# Side-chain swaps in a minibinder against a fungal cytochrome P450

The starting design was a 65-residue minibinder that laid its strands, loops and a helix against a largely helical site on a cytochrome P450 protein from Botryosphaeriaceae. All structures and binding outcomes described here were computed, and none was measured experimentally.

Target sequence: MPLWKEKKSSAGKENAGMTQQRRTAFAIVDALNRMDTRAVWNMRDRSCWREIYPKSMGMPAQDNDSAQRALNFILNTFKTFYISVHEVIEDVPARKVCLWVICTGTTVSGPWTNEYVWSMEFNEAGTHVVRWKEFVDGISTRSLFPEIMAEEWDESMSERPSTATTGPSTRSSQAPSSTGPAAGPSTSGS

Starting binder sequence: MKKIFSVYIYIPGKPLSLVVVTKEEALELLKRKKRKGISAKVLVITSNNKSYEYDVPNSDPEFED

Backbone model:
């Protein structure tokens, strides 16, 4: 019942009495649900920065252009994609909207899901995100890690010692899900 | 002091992968995929936020020094 029920009520209608920044946050979710990455781009300030948490994943912060390219790359791997918003917290004086979301979809490799917390900081008008922080489901992200390690193990048979000791195992690699459609590429800035 | 790259790897039929690696590790990873003939689409984002897309094995990867 609450699952998919009128999920379309998110950004548009129920925003009538909201701050502009809350409306923009829901508009970003609606744009992602349409796979409209240009609309997402237009709601990010050009100086936007994107940070991915937990920091133990080691992923460097991305400027606005890099975050957009990552979003486009990631969304091109999906056949279907949907974000449901489960909780909204807003701090008006701090110009922040924080969303708890679950993202589901299908890829050529099958069904996919991940969970995120997106923290968006806005310009004064509330029309553009100037900073995007996201916290990803580390367990879902780590479940992809074994496949990468298996490929590296096969290649270690080639006797390249420096490669075996400094490869992805030291800094890789649980982040594909973290940078999924929810990667809010709109938040990275320089 | 090490420059850290984000490498997104899509191999058809496998989940999208992200590895966080040095430049040298990224080059070696892509060369291994090419040597094994693995078909993949790859996006590299460098530590200074430059982006490069490749089709392995059809491309030779080059990144900023």
């Amino acid at each position: 019942m609450p699952l998919w029920k009128e999920k379309k009520s998110s950004a548009g209608k129920e925003n009538a009495g909201m701050t502009q920044q809350r409306r923009t946050a829901f508009a970003i979710v609606d744009a992602l649900n349409r796979m409209d990455t240009r609309a997402v781009w237009n709601m990010r300030d050009r100086s936007c920065w994107r940070e991915i948490y937990p920091k133990s994943m080691g992923m460097p912060a991305q400027d606005n252009d890099s975050a957009q390219r990552a979003l486009n790359f990631i969304l091109n791997t999906f056949k279907t994609f949907y974000i449901s918003v489960h909780e909204v917290i807003e701090d008006v004086p701090a110009r922040k909207v924080c969303l708890w979301v679950i993202c589901t979809g299908t890829t050529v490799s099958g069904p996919w899901t991940n969970e995120y917390v997106w923290s968006m900081e806005f310009n004064e008008a509330g029309t553009h995100v100037v900073r995007w922080k996201e916290f990803v489901d580390g367990i879902s992200t780590r479940s992809l890690f074994p496949e990468i390690m298996a490929e590296e193990w096969d290649e270690s048979m080639s006797e390249r010692p420096s490669t075996a000791t400094t490869g992805p195992s030291t800094r890789s690699s649980q982040a594909p899900s973290s940078t999924g459609p929810a990667a809010g590429p709109s938040t990275s800035g320089s | 002091m090490k420059k850290i790259f984000s490498v997104y790897i899509y191999i058809p039929g496998k989940p999208l992968s992200l590895v966080v690696v040095t430049k040298e590790e990224a080059l070696e990873l892509l060369k291994r995929k090419k040597r094994k003939g693995i078909s993949a689409k790859v996006l590299v984002i460098t530590s200074n936020n430059k982006s490069y897309e490749y089709d392995v094995p059809n491309s030779d990867p080059e990144f900023e020094d």

Binder Tyr8, Tyr10, Leu16, Lys41 and Leu43 gathered around target Phe73. The binder's second strand lay against target Met59 and Ile148, its fourth hydrogen-bonded to target Ser66, and its basic side chains paired with target Glu151, Glu152 and Glu155.

Each candidate was made from the best design so far, called the parent, and its swaps were carried forward only if it outranked that parent.

## 1. Phe5 to Gln

Binder Phe5, on the first strand, had no lasting target contact. With Gln there, the design was predicted to bind far more weakly. No reliable pose emerged. The aromatic ring may have supported the binder's own fold, a role poorly suited to a polar amide.

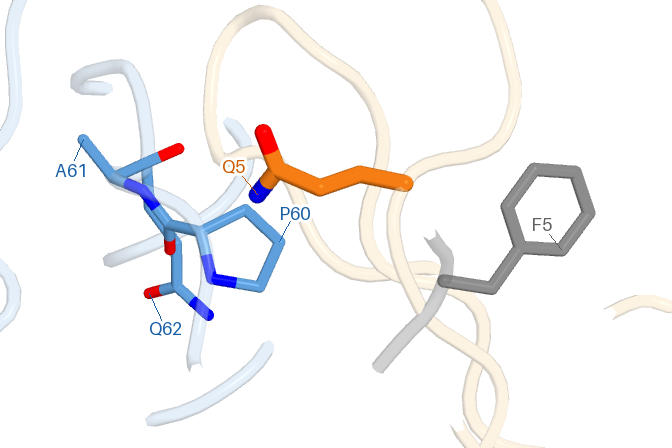
Binder Phe5 (gray) to Gln (orange), overlaid on the parent's pose, with target Pro60, Ala61 and Gln62 in blue. Each close-up shows one of several predicted models, with close polar atoms joined by dashes; the text goes by what most predictions agree on, which may be fewer bonds.

## 2. Tyr8 to Ser

On the same strand, binder Tyr8 hydrogen-bonded to target Gln62 and rested against Ala70, Phe73, Ile74 and Thr179. The swap to Ser was predicted to diminish binding, and the binder could not be placed confidently. Serine keeps a hydroxyl but probably lacked both the reach for that bond and the bulk to cover the hydrophobic patch.

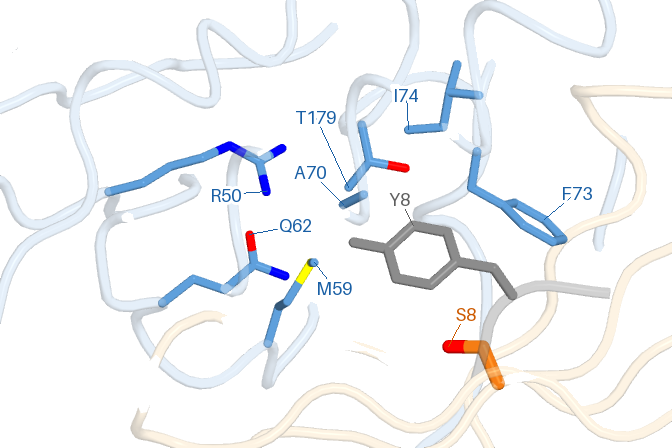
Tyr8 to Ser on the parent's pose, with target Gln62, Ala70, Phe73 and Ile74.

## 3. Leu18 to Val

Binder Leu18, on the second strand, touched target Met59 and Thr179. The Val candidate ranked about level with the parent. It kept the Met59 contact in a shifted pose, while the Thr179 contact and salt bridges to target Glu151 and Glu152 disappeared. A smaller hydrophobic residue apparently sufficed.

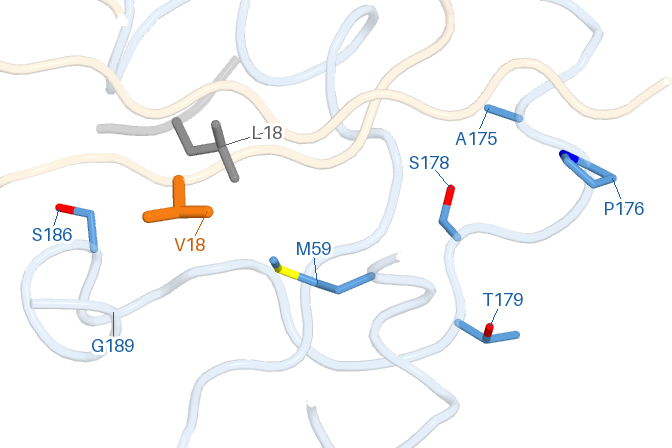
Leu18 to Val, beside target Met59 and Thr179.

## 4. Ser17 to Ala

The neighbouring binder residue, Ser17, leaned on target Ile148. Changing it to Ala left predicted binding essentially unchanged. The pose moved, Ala17 made no persistent contact, and binder Lys33 lost its salt bridge to target Glu151, suggesting that neither hydroxyl nor bridge was essential.

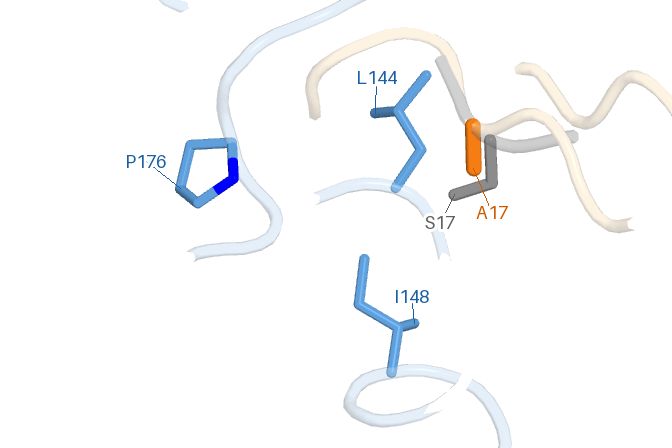
Ser17 to Ala, with target Leu144 and Ile148.

## 5. Leu43 to Ile

From the third strand, binder Leu43 met target Arg69, Ala70 and Phe73. The Ile candidate was expected to be a much weaker binder and gave no dependable pose. Isoleucine is the same size but branches nearer the backbone, so this helical surface may demand a particular shape as well as hydrophobicity.

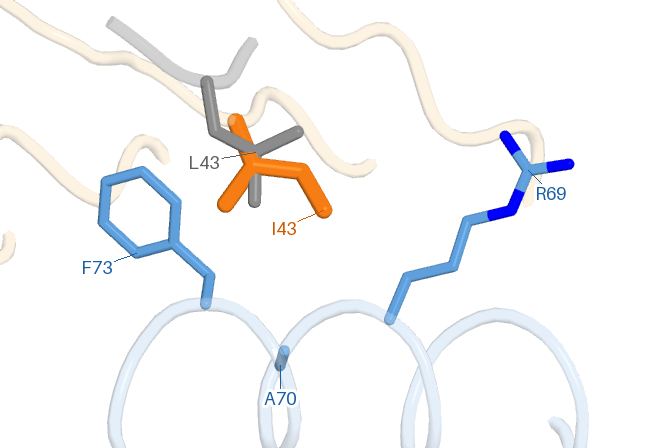
Leu43 to Ile, with target Arg69, Ala70 and Phe73.

## 6. Ile45 to Thr

Further along that strand, binder Ile45 sat against target Ser66. Thr was predicted to destabilize the complex, leaving the pose uncertain. Both residues are beta-branched, so the loss of nonpolar surface was a plausible cause.

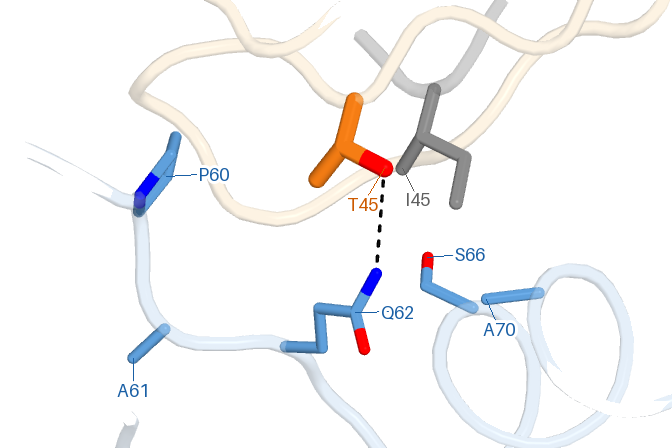
Ile45 to Thr, near target Gln62, Ser66 and Ala70.

## 7. Lys14 to Glu

Binder Lys14 formed a salt bridge from a loop to target Glu151. Reversing its charge with Glu made little difference to predicted binding. Glu14 only grazed target Ser109, and binder Lys33 also lost its bridge to Glu151. These charge pairs probably contributed little, as is common when water competes for them.

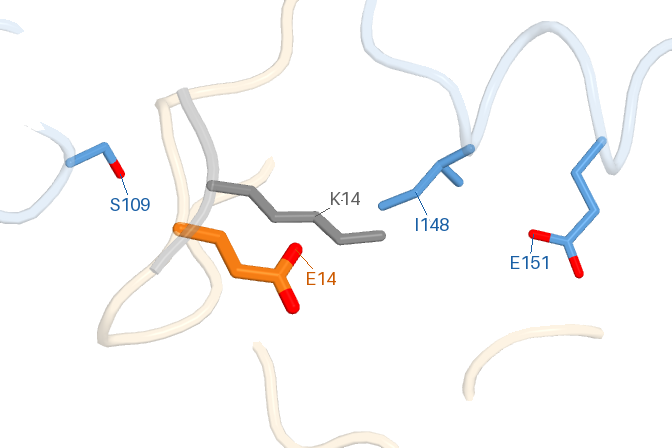
Lys14 to Glu, with target Ser109, Ile148 and Glu151.

## 8. Ile4 to Lys and Ser6 to Thr

Binder Ile4, a loop residue resting on target Pro60, became Lys, while first-strand Ser6, which brushed target Met59 and Pro60, became Thr. This candidate was predicted to bind more tightly and became the parent.

Lys4 touched Pro60 only lightly, and Thr6 retained serine's faint contacts. In the shifted pose, binder Leu16 reached target Phe145, while binder Lys14, Arg32 and Lys33 lost salt bridges. Threonine's preference for strands may have helped, but the effects of the two swaps could not be separated.

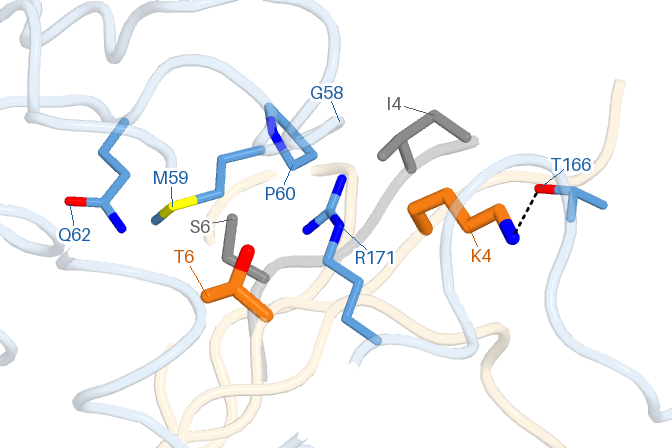
Ile4 to Lys and Ser6 to Thr, beside target Met59 and Pro60.

## 9. Leu29 to Val and Lys41 to Phe

Leu29, on the binder's helix against target Met149, became Val, and third-strand Lys41, against target Phe73, became Phe. The candidate ranked far lower and had no trustworthy pose. Valine might have left a gap, or the rigid ring might have crowded Phe73; either swap or both could have been responsible.

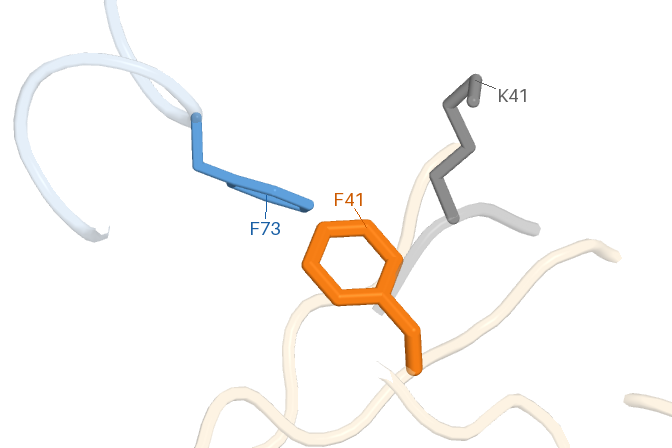
Lys41 to Phe, overlaid on the parent's pose beside target Phe73.

## 10. Leu29 to Ile

Binder Leu29, still against target Met149, was next changed alone to Ile. The swap was predicted to boost binding and was carried forward. Ile29 kept the same partner in an adjusted pose, so the contacts did not explain the gain. Its shape may have fitted the flexible methionine better.

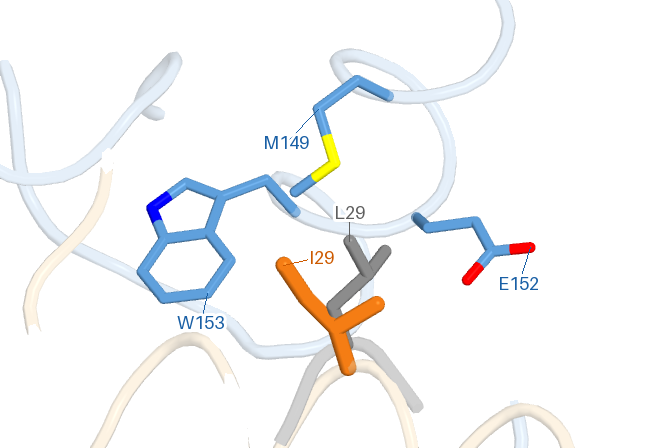
Leu29 to Ile, with target Met149, Glu152 and Trp153.

## 11. Lys36 to Arg

In this parent, Lys36 on the binder's helix had no regular target partner. With Arg there, the design was expected to bind about equally well. Arg36 skimmed target Met157, and a change in pose brought binder Val19 onto target Ile148. The two positive side chains seemed interchangeable.

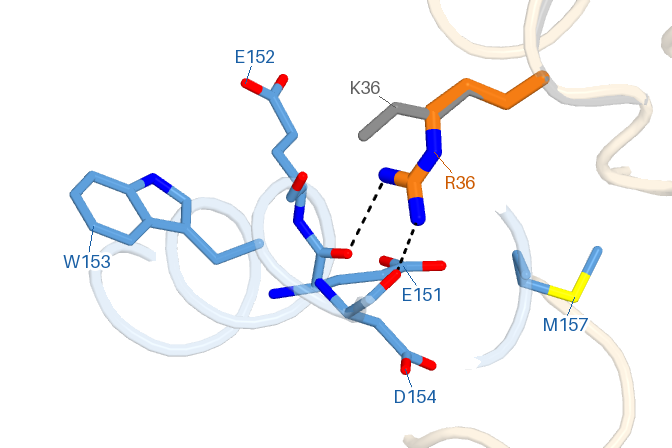
Lys36 to Arg, with the parent overlaid on the new pose, near target Glu152 and Met157.

## 12. Ser39 to Lys

Binder Ser39 lay in a loop without sustained target contact. The Lys candidate ranked alongside the parent. Although the pose shifted, Lys39 found no partner either, which probably explained why the added charge mattered so little.

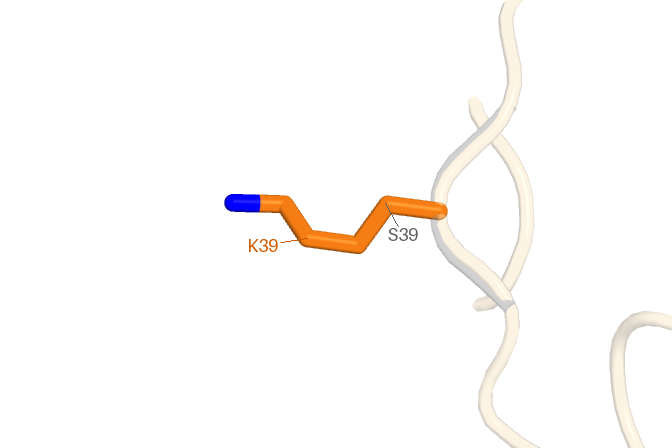
Ser39 to Lys, with the parent overlaid on the new pose and no target residue near enough to draw.

## 13. Leu16 to Tyr

Binder Leu16 reached from its loop to target Phe73 and Ile74. Tyr was predicted to leave binding much as it was. The ring contacted target Ile74, Phe78, Pro176 and Ser177, and Tyr16 hydrogen-bonded to the Ser177 backbone. As the pose moved, binder Val19 met target Ile148 and binder Arg32 paired with target Glu152, but binder Lys41 left Phe73. The gains may have been offset by poorer coverage of Phe73.

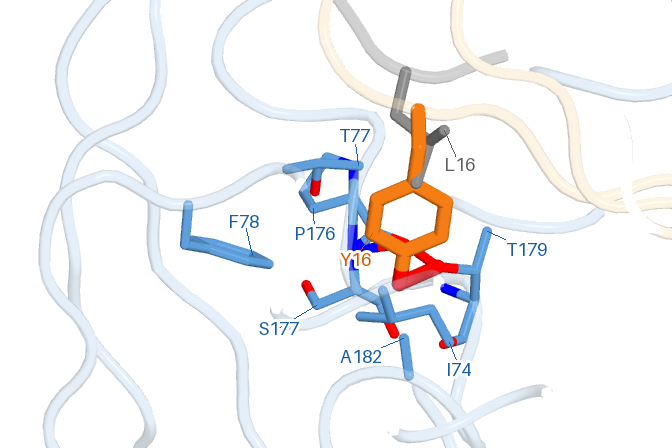
Leu16 to Tyr, among target Ile74, Phe78, Pro176 and Ser177.

## 14. Thr6 to Ser and Ser17 to Phe

Binder Thr6, in light contact with target Met59, Pro60 and Gln62, reverted to Ser, while Ser17, just reaching target Phe145, became Phe. Together they were predicted to destabilize the complex greatly. Ser6 kept the light contacts, and Phe17 settled against target Trp153 in an altered pose. The bulky ring may have displaced the binder, or the reversion may have weakened its strand; neither was tested alone.

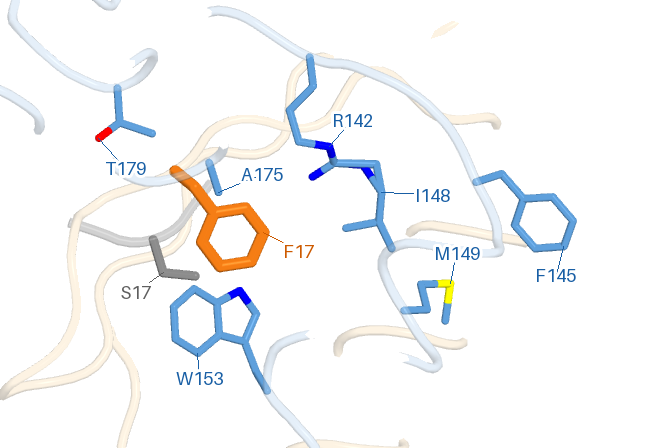
Ser17 to Phe, with target Phe145, Ile148 and Trp153.

## 15. Val20 to Pro

Binder Val20, on the second strand, lay against target Gly58 and Met59. The Pro candidate was expected to be a weaker binder. Its shifted pose kept both contacts and added target Phe145, so the cost probably lay in the backbone: proline lacks an amide hydrogen and tends to distort strands.

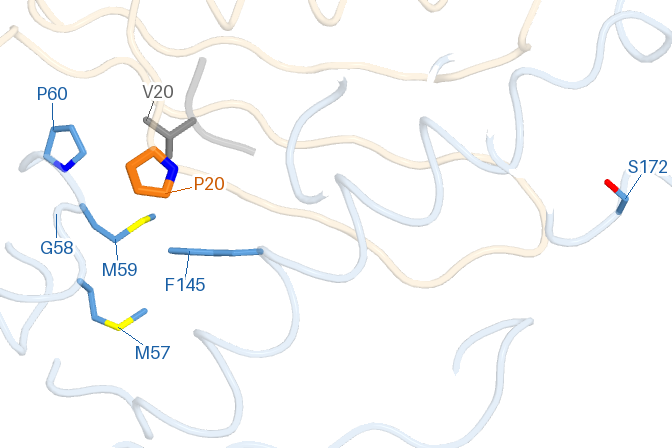
Val20 to Pro, with target Gly58, Met59 and Phe145.

## 16. Tyr54 to Phe

Binder Tyr54, on the fourth strand, made no consistent contact with the target. The Phe candidate ranked higher and was kept. Phe54 likewise had no target partner, but the pose changed and binder Val19 came against target Ile148. Removing the hydroxyl may have acted indirectly, through the binder's internal packing.

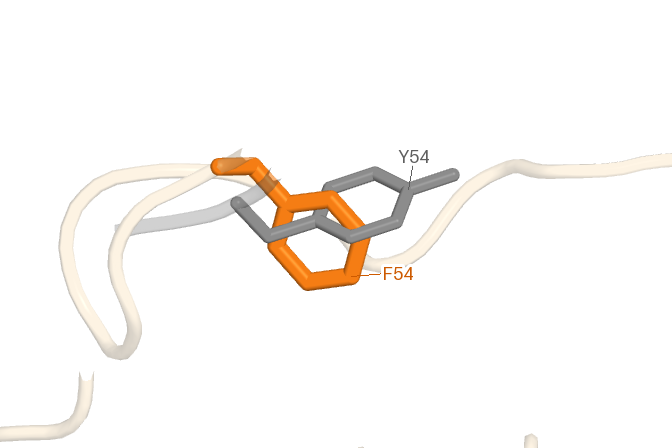
Tyr54 to Phe, with the parent overlaid on the new pose and no target residue within drawing range.

## The final design and the target's preferences

Candidate 16 was the best overall, carrying Ile4 to Lys, Ser6 to Thr, Leu29 to Ile and Tyr54 to Phe. It was predicted to bind far more tightly than the starting design, with a confidently modelled interface.

Final binder sequence: MKKKFTVYIYIPGKPLSLVVVTKEEALEILKRKKRKGISAKVLVITSNNKSYEFDVPNSDPEFED

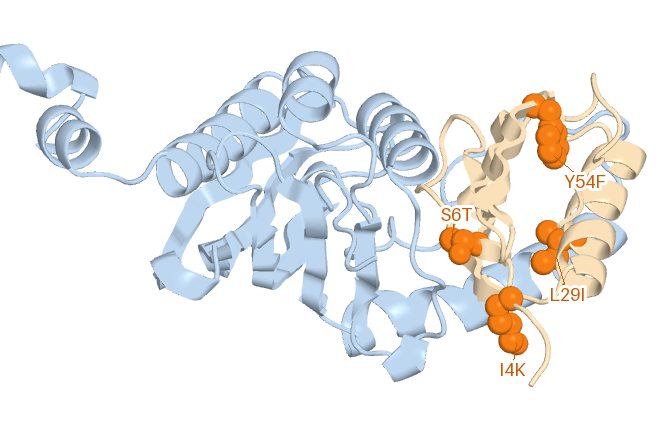
The final complex, with the target pale blue, the binder pale orange and side chains differing from the start as orange spheres.

The predictions favored hydrophobic coverage of the target's helical surface from Ser66 to Ile74. On the binder, this meant a large aromatic hydrogen-bonding residue at Tyr8, leucine's shape at Leu43 and a nonpolar side chain at Ile45. Binder Tyr10, Leu16 and Lys41 completed the cluster around target Phe73. Aliphatic binder residues Leu18 and Val20 covered target Met59, and Val19 and Val21 met target Ile148 and Phe145, respectively. Polar binder residues Asn49 and Ser51 hydrogen-bonded to target Ser66, although neither was varied.

The predicted gains came outside this core, from binder Ile29, Phe54 and the pair of Lys4 and Thr6, while individual salt bridges to the target's glutamates appeared dispensable. The predictions argued against shrinking binder Tyr8, moving the branch of Leu43, making position 45 polar or placing proline at 20. They also disfavored Val29 with Phe41, Ser6 with Phe17, and trading Phe5 for a polar residue, even though that ring had no steady partner on the target.